Our target is isoform 2 of signal-transducing adaptor protein 1, a mammalian protein, and the sequence we work with may cover only part of it. The site is largely a helical stretch that mixes hydrophobic and charged side chains, together with a neighbouring strand and the loop that follows the helix.

Here is the target: MMAKKPPKPAPRRIFQERLKITALPLYFEGFLLVKRSDHQEYKHYWTELRGTTLFFYTDKKSTIYVGKLDIIDLVCLTGQHSTEKNCAKFTLVLPKEEVHVKTENTESGEEWRGFILTVTEVIRFPL

And here is our starting minibinder, 75 residues long: QNSFRLERRGKSIILTVTVRRGENEYREIELAIRWDAELESFEAQSLRGRQEKVTLKSREEFRAFLREKIEEAAQ

Co-folded model of the target and the binder:
């Protein structure tokens, strides 16, 4: 058996949390390689950008996230304008953490950057 | 006083703002906003009135644009 955890029956509170998460607007989704500040290497996640939060899942069919990252306080998003055809790289700079990201390809990298930047700037504006 | 919602539409985020003009008087504005990766800037357009697209090259320009549209709707 690989070291991945099997799904477990969710208690009532986890089901209610899932309902709250799915009520959030979904702006973008896809596979990302993510290296958080306490990670030794990039980890592969199915990732959803909902509201101001990135939710990380072990695979596309999972309904229970294994990590999340609130990006409302995003200081900046730095990126490499790489000619690599198989990924784009950028870094989410937050007050307490730098999160390194590799995307599936350049096009999805542009989309991830675009939606992250747009949502964070609009939501932080005092309307 | 003002309320808003965000919705993805294609490569854009549609920002809809309900602007209060009086006690029971409101006006709704719709802005299409997207990131232009080549120009490294936001592209914004008011969808009501078919206004021209505007390139916003900084956070300050972005915020000034939003404030201007909200203030215009409030008048």
């Amino acid at each position: 058996m690989m070291a991945k955890k099997p799904p477990k029956p969710a208690p009532r509170r986890i089901f209610q949390e899932r309902l709250k998460i799915t009520a959030l607007p979904l702006y973008f989704e896809g596979f990302l390689l993510v290296k958080r500040s306490d990670h030794q290497e990039y980890k592969h996640y199915w990732t959803e950008l909902r509201g101001t939060t990135l939710f990380f899942y072990t695979d596309k069919k999972s309904t229970i996230y294994v990590g999340k990252l609130d990006i409302i306080d995003l200081v900046c998003l730095t990126g490499q304008h790489s000619t690599e055809k198989n990924c784009a790289k950028f870094t989410l700079v937050l007050p307490k953490e730098e999160v390194h990201v590799k995307t599936e390809n350049t096009e999805s990298g542009e989309e991830w950057r675009g939606f992250i930047l747009t949502v964070t700037e609009v939501i932080r504006f005092p309307l | 006083q003002n309320s808003f919602r965000l919705e993805r539409r294609g490569k854009s985020i549609i920002l809809t703002v309900t602007v209060r003009r009086g006690e029971n008087e409101y006006r709704e504005i719709e802005l299409a906003i997207r990131w232009d990766a080549e120009l490294e800037s936001f592209e914004a357009q008011s969808l009501r009135g078919r206004q021209e697209k505007v390139t916003l090259k900084s956070r300050e320009e972005f915020r000034a644009f939003l404030r201007e549209k909200i203030e215009e709707a409030a008048q």

All the structures and binding outcomes we discuss are computed estimates, and none has been measured.

At the start, the binder's strands lie against target Y27 and F28 and the helix from G114 to V122, while the binder's helix meets target E121, V122 and F125. Each design is made from the best one so far, which we call the template, and is compared with it. Mutations always refer to the binder.

We begin with I33F, on the third strand, where isoleucine rests against target T118. The design ranks about the same, and we keep the template. Phenylalanine reaches target V122 as well as T118, but that extra contact brings no evident benefit.

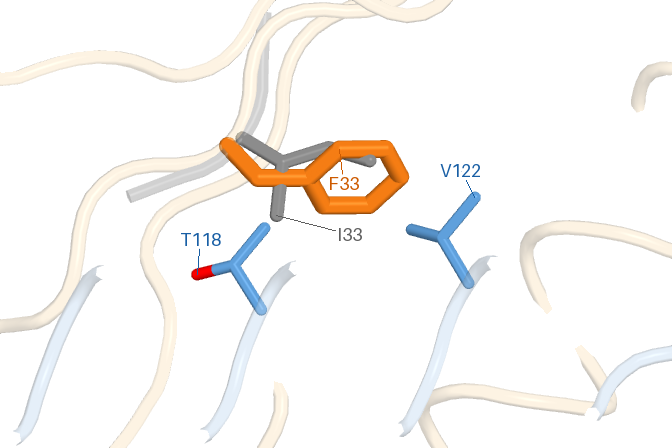
I33F beside target T118 and V122, with the old side chain in gray, the new one in orange and target residues in blue. In every panel, a dashed line is a polar contact in that particular model; the discussion ignores those that don't recur across predictions.

R67S shortens an arginine in the binder's helix that only grazes target F125. Predicted binding is essentially unchanged, so the mutation is not carried forward. Serine grazes F125 too, which suggests that the long side chain contributes little in this template.

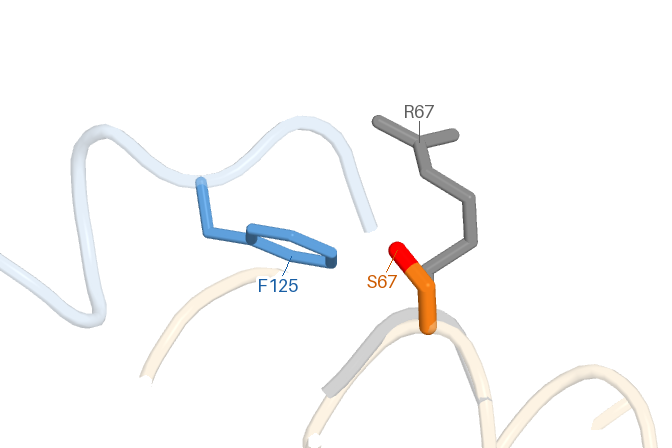
R67S near target F125.

Now take K11N/W35F. The loop lysine brushes target F115, and the tryptophan, on the third strand, covers target G114 and L117. This pair ranks worse. Asparagine lightly touches target E111 and F115, and phenylalanine keeps both of tryptophan's partners, but elsewhere binder L6, I13 and F42 lose contact with target I123, Y27 and E121, respectively. A smaller ring may fill the space over the glycine less well, though we cannot separate the two mutations.

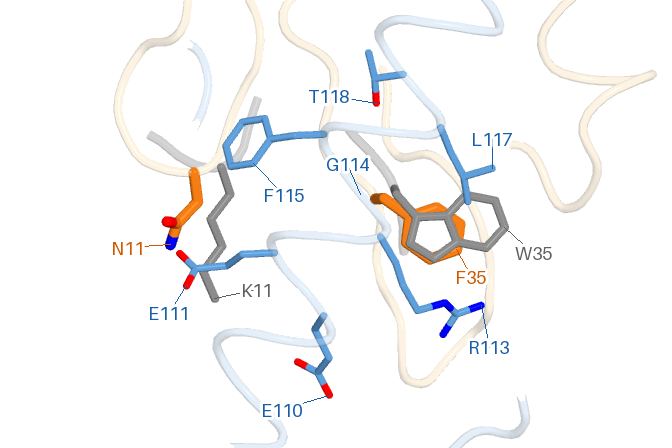
W35F and K11N with target residues including E111, G114, F115 and L117.

In R63Q we change a helix arginine that lies against target F125 and close to the positive charge of target R124. The mutation is predicted to strengthen binding, and this design becomes the template. Glutamine keeps the F125 contact without carrying a charge, so the likely gain is relief from repulsion. Nearby, binder R59 stops packing against target E121 but retains its salt bridge to it.

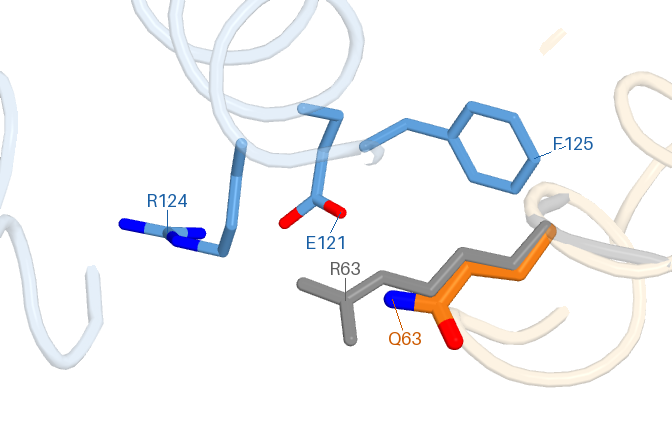
R63Q among target E121, R124 and F125.

One turn along the helix, L66F replaces a leucine that also leans on target F125. It ranks far worse. Phenylalanine still meets F125 and adds target V122, so the contacts alone do not explain the drop. Perhaps the rigid ring fits poorly in a space that suits leucine.

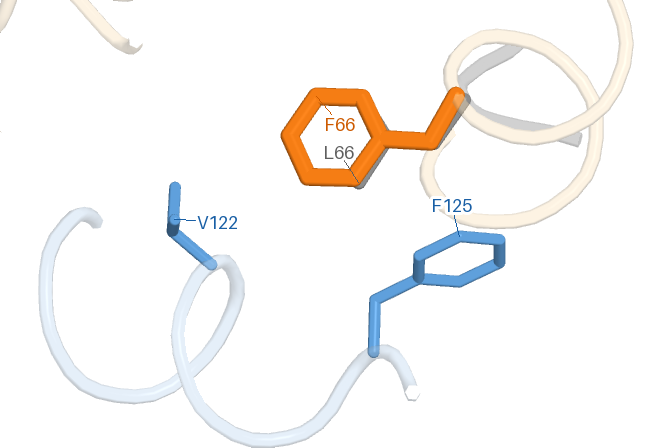
L66F beside target V122 and F125.

F42K/R59D alters two residues around target E121. F42, on the fourth strand, sits against target L117, T118 and E121, while R59, in the helix, bridges to E121 and touches the like-charged target R124. Together the mutations are predicted to weaken binding. Lysine forms its own salt bridge with E121 and keeps T118 but gives up L117, and aspartate puts a negative charge against E121. Lost hydrophobic cover and new repulsion could both contribute.

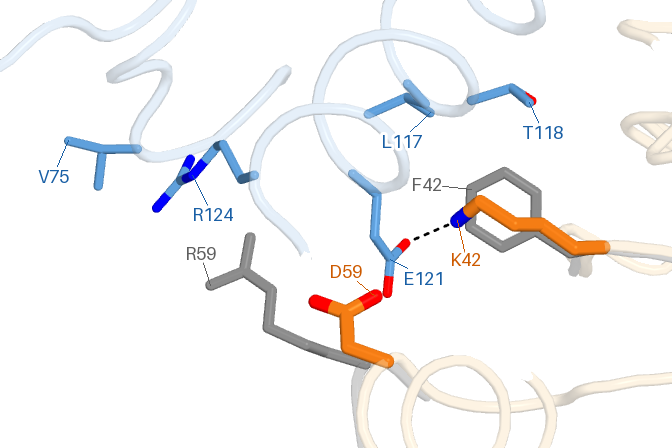
F42K and R59D with target L117, T118, E121 and R124.

With A37Q, we lengthen a loop alanine that touches target E110. The ranking hardly moves, and alanine stays in the template. Glutamine keeps E110, reaches target H81 and R113, and makes a hydrogen bond to R113. That bond may only repay the cost of taking a flexible polar side chain out of water.

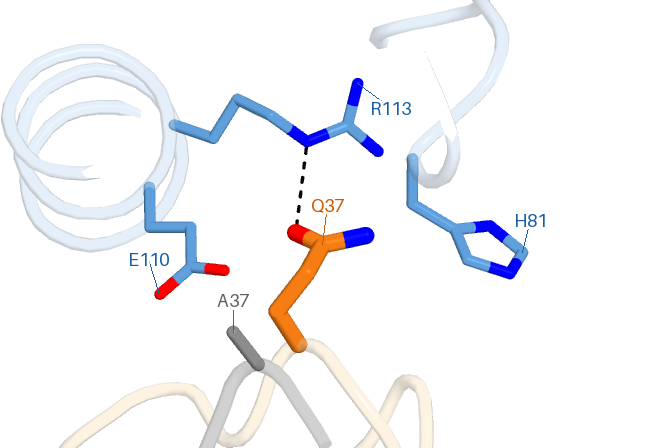
A37Q among target H81, E110 and R113.

R59N changes, on its own, the arginine that pairs with target E121 and lies along target R124. The design ranks far worse than the template. Asparagine touches E121 and hydrogen-bonds to it, binder Q63 gains hydrogen bonds to the same glutamate, and binder F4 picks up target I123. These neutral interactions apparently cannot replace the salt bridge and the reach of arginine.

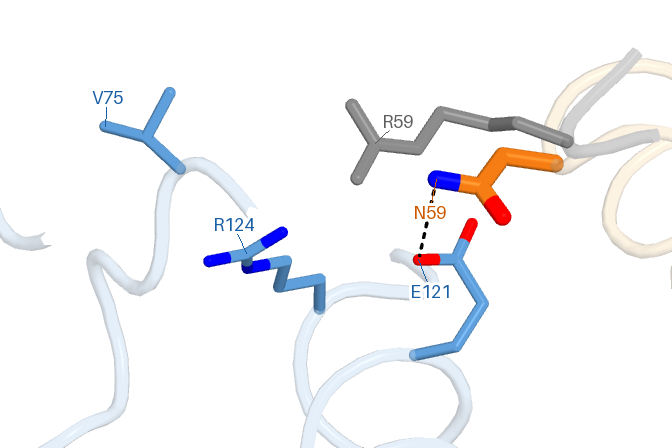
R59N near target V75, E121 and R124.

Consider K11R/L15M. The loop lysine makes glancing contact with target E111 and F115, and the leucine, on the second strand, nestles against target V122 and L127. Binding is predicted to weaken sharply. Arginine gains salt bridges to target E107 and E111, but methionine leaves leucine's partners and merely skims target I123.

Other contacts shift too. Binder I13 and F42 gain packing, while binder L6 loses target V122, binder A37 loses target E110, and the bridge from binder R59 to target E121 disappears. The new charge pairs seem not to make up for this rearrangement, whichever mutation causes it.

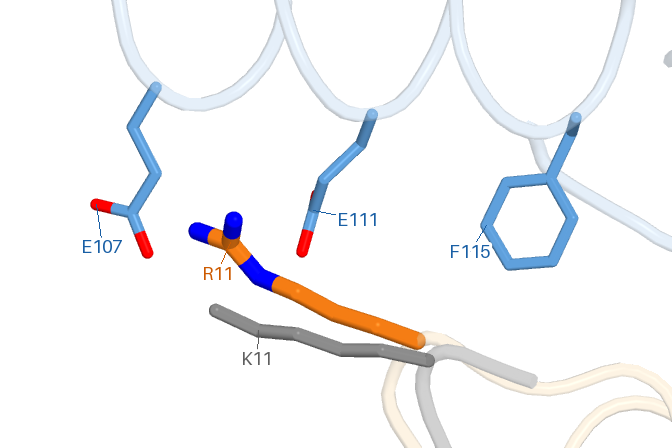
K11R with target E107, E111 and F115.

In E40P/F62Y, the glutamate on the fourth strand has no lasting contact with the target, whereas the helix phenylalanine presses on target E121 and V122. This design ranks much worse. Proline makes no steady contact either, and tyrosine keeps the same neighbours, so the contacts offer no explanation. Proline might disturb the strand, or the added hydroxyl might be costly to bury.

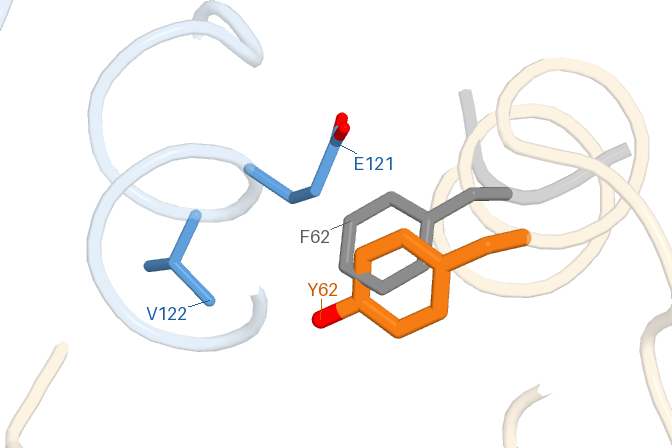
F62Y against target E121 and V122.

W35Y/Q63R swaps the tryptophan over target G114 and L117 and returns the glutamine on target F125 to arginine. The prediction is for much weaker binding. Tyrosine keeps G114 and L117. Arginine keeps F125 and forms a salt bridge to target E121, but it is again close to target R124. Renewed repulsion would fit what we saw with R63Q, and the smaller ring at position 35 may add to the loss.

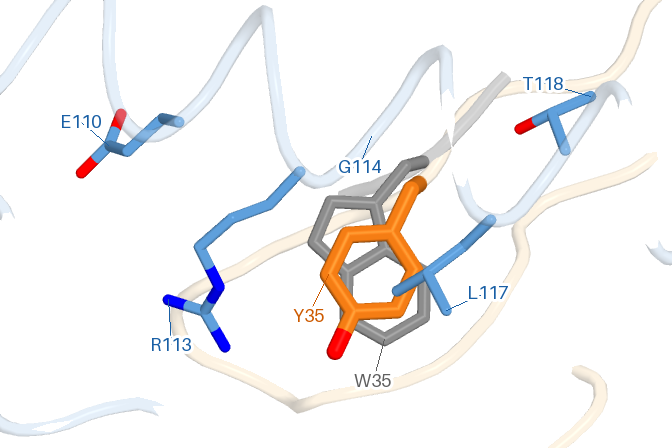
W35Y with target residues including G114, L117 and T118.

We turn to R34L/A37I. The arginine, on the third strand, just reaches target T118, and the loop alanine sits on target E110. The pair ranks far worse. Leucine has no persistent partner on the target, and isoleucine still meets E110. Such small contact changes leave the cause unclear, though a branched side chain could strain the loop, or the binder's own fold could depend on R34.

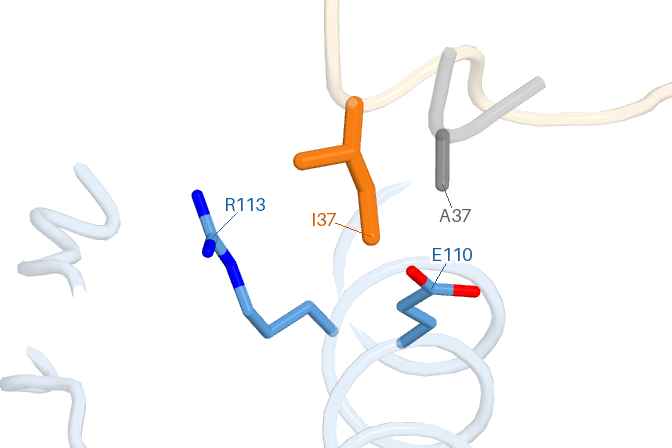
A37I beside target E110 and R113.

R67H revisits a helix arginine that, in the current template, rests against target F125. It is predicted to weaken binding greatly. Histidine only brushes F125, while binder R59 gains packing against target E121. Losing cover on F125 may matter here. Serine was tolerated at this position, but in the earlier template, where arginine had little contact to lose.

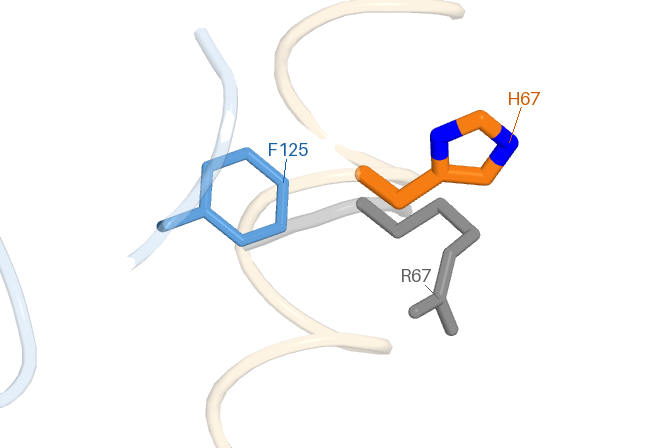
R67H near target F125.

R59Q puts glutamine in place of the arginine that bridges to target E121 and touches target R124. Here too the design ranks far worse. Glutamine lies against E121, but the salt bridge and the R124 contact are gone. Alongside R59N, this suggests that the position needs a long, positive side chain, even with another arginine nearby.

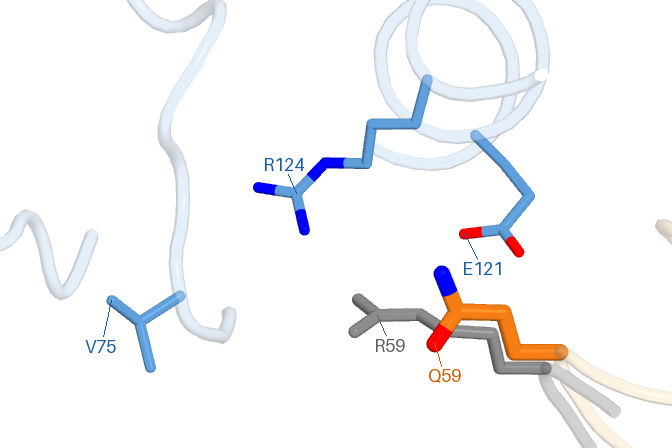
R59Q with target V75, E121 and R124.

Now take I13M/A37E. The isoleucine, on the second strand, contacts target Y27, F115, T118 and V119, and the loop alanine touches target E110. This design ranks better, and both mutations join R63Q in the template. Methionine keeps Y27, F115 and T118 but lets go of V119. Glutamate stays against E110 and forms a salt bridge with target R113, while binder F4 gains target V122.

Since glutamine reached R113 without improving the ranking, the charge pair is an appealing explanation. But neither mutation is tested alone, and repacking around methionine could matter as much.

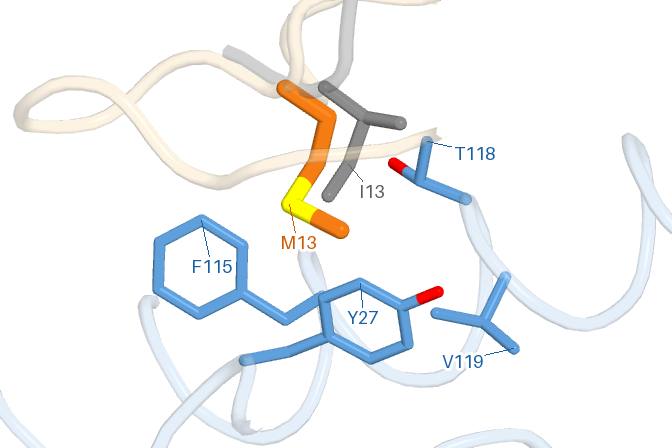
I13M among target Y27, F115, T118 and V119.

F42Y/F62Y adds a hydroxyl to two rings, the strand one on target L117, T118 and E121, and the helix one on target E121 and V122. Against the new template, it ranks far worse. Both tyrosines keep those partners, and hydrogen bonds appear from binder Y42 to the backbone of target L117 and from the backbone of binder L6 to target Y27. However, binder F4 loses target V122 and binder I70 loses target F125. Accommodating the hydroxyls may disturb the packing. Both designs containing F62Y fare badly, although neither isolates it.

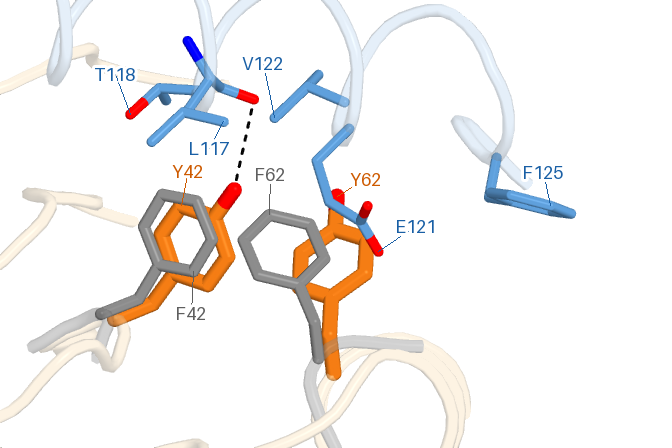
F42Y and F62Y with target L117, T118, E121, V122 and F125.

In R59W/F62G, we replace the arginine paired with target E121 and the phenylalanine against target E121 and V122. The mutations are predicted to weaken binding severely. The binder cannot be placed reliably on the target, so we have no new contacts to interpret. Removing a salt bridge and a large hydrophobic ring together is a plausible cause, and glycine may also loosen the helix.

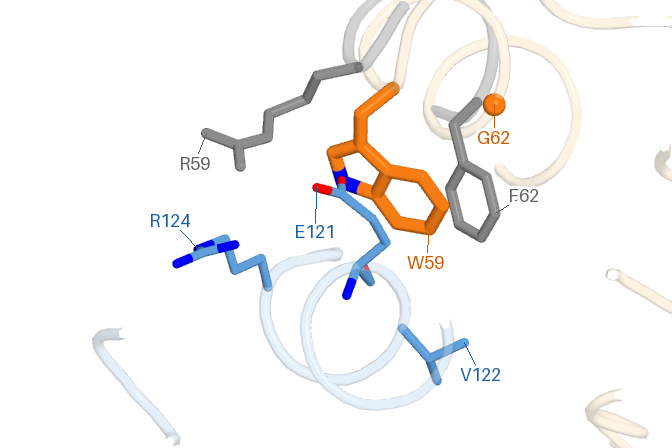
R59W and F62G laid onto the template's pose, beside target E121, V122 and R124.

K11N/F42P changes the loop lysine, now skimming target E107 and F115, and the strand phenylalanine on target L117, T118 and E121. The result ranks much worse. Asparagine grazes target E111 and F115, and proline has no stable contact with the target. Binder W35 and R59 gain packing on E121, but binder R8 loses its hydrogen bond to target Y27 and binder E37 no longer packs against target R113. Losing the ring and putting proline in a strand seem the likelier causes, though K11N may contribute.

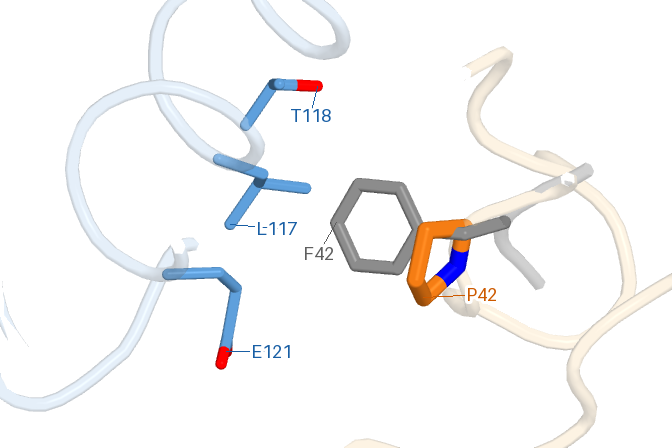
F42P near target L117, T118 and E121.

The best design overall is therefore I13M/A37E/R63Q. It ranks far better than the starting binder, and its interface is predicted with confidence.

Here is its sequence: QNSFRLERRGKSMILTVTVRRGENEYREIELAIRWDEELESFEAQSLRGRQEKVTLKSREEFQAFLREKIEEAAQ

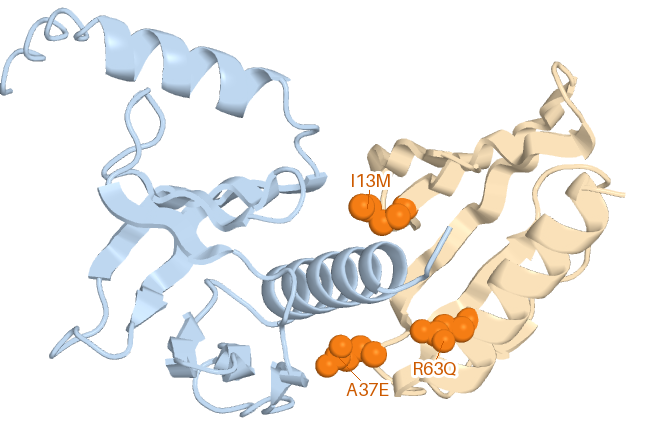
The whole final complex, with the target in pale blue, the binder in pale orange and the side chains of I13M, A37E and R63Q as orange spheres.

So what does this target want from a binder? The predictions favor a broad hydrophobic face. On the binder's strands, F4, L6, M13, L15 and I33 together cover target Y27, F115, T118, V119, V122 and L127, while binder R8 hydrogen-bonds to the backbone of Y27. Over the target's helix, the preferred rings are tryptophan at binder position 35 and phenylalanine at 42 and 62, though that evidence comes from paired mutations. Around target F125, the favored binder residues are a neutral glutamine at 63, leucine at 66 and arginine over histidine at 67, with I70 completing the contact.

The predictions also favor well-placed charges. The clearest case is arginine at binder position 59, facing target E121. Glutamate at 37, facing target R113, is favored in combination with methionine at 13.

They argue against neutral amides at binder position 59, a positive charge at 63 beside target R124, and phenylalanine at 66. With less certainty, they discourage shrinking the interface rings, adding hydroxyls to them, or putting proline in the fourth strand. An extra contact is not enough by itself: the designs that rank better keep the hydrophobic face largely intact while matching the charges around it.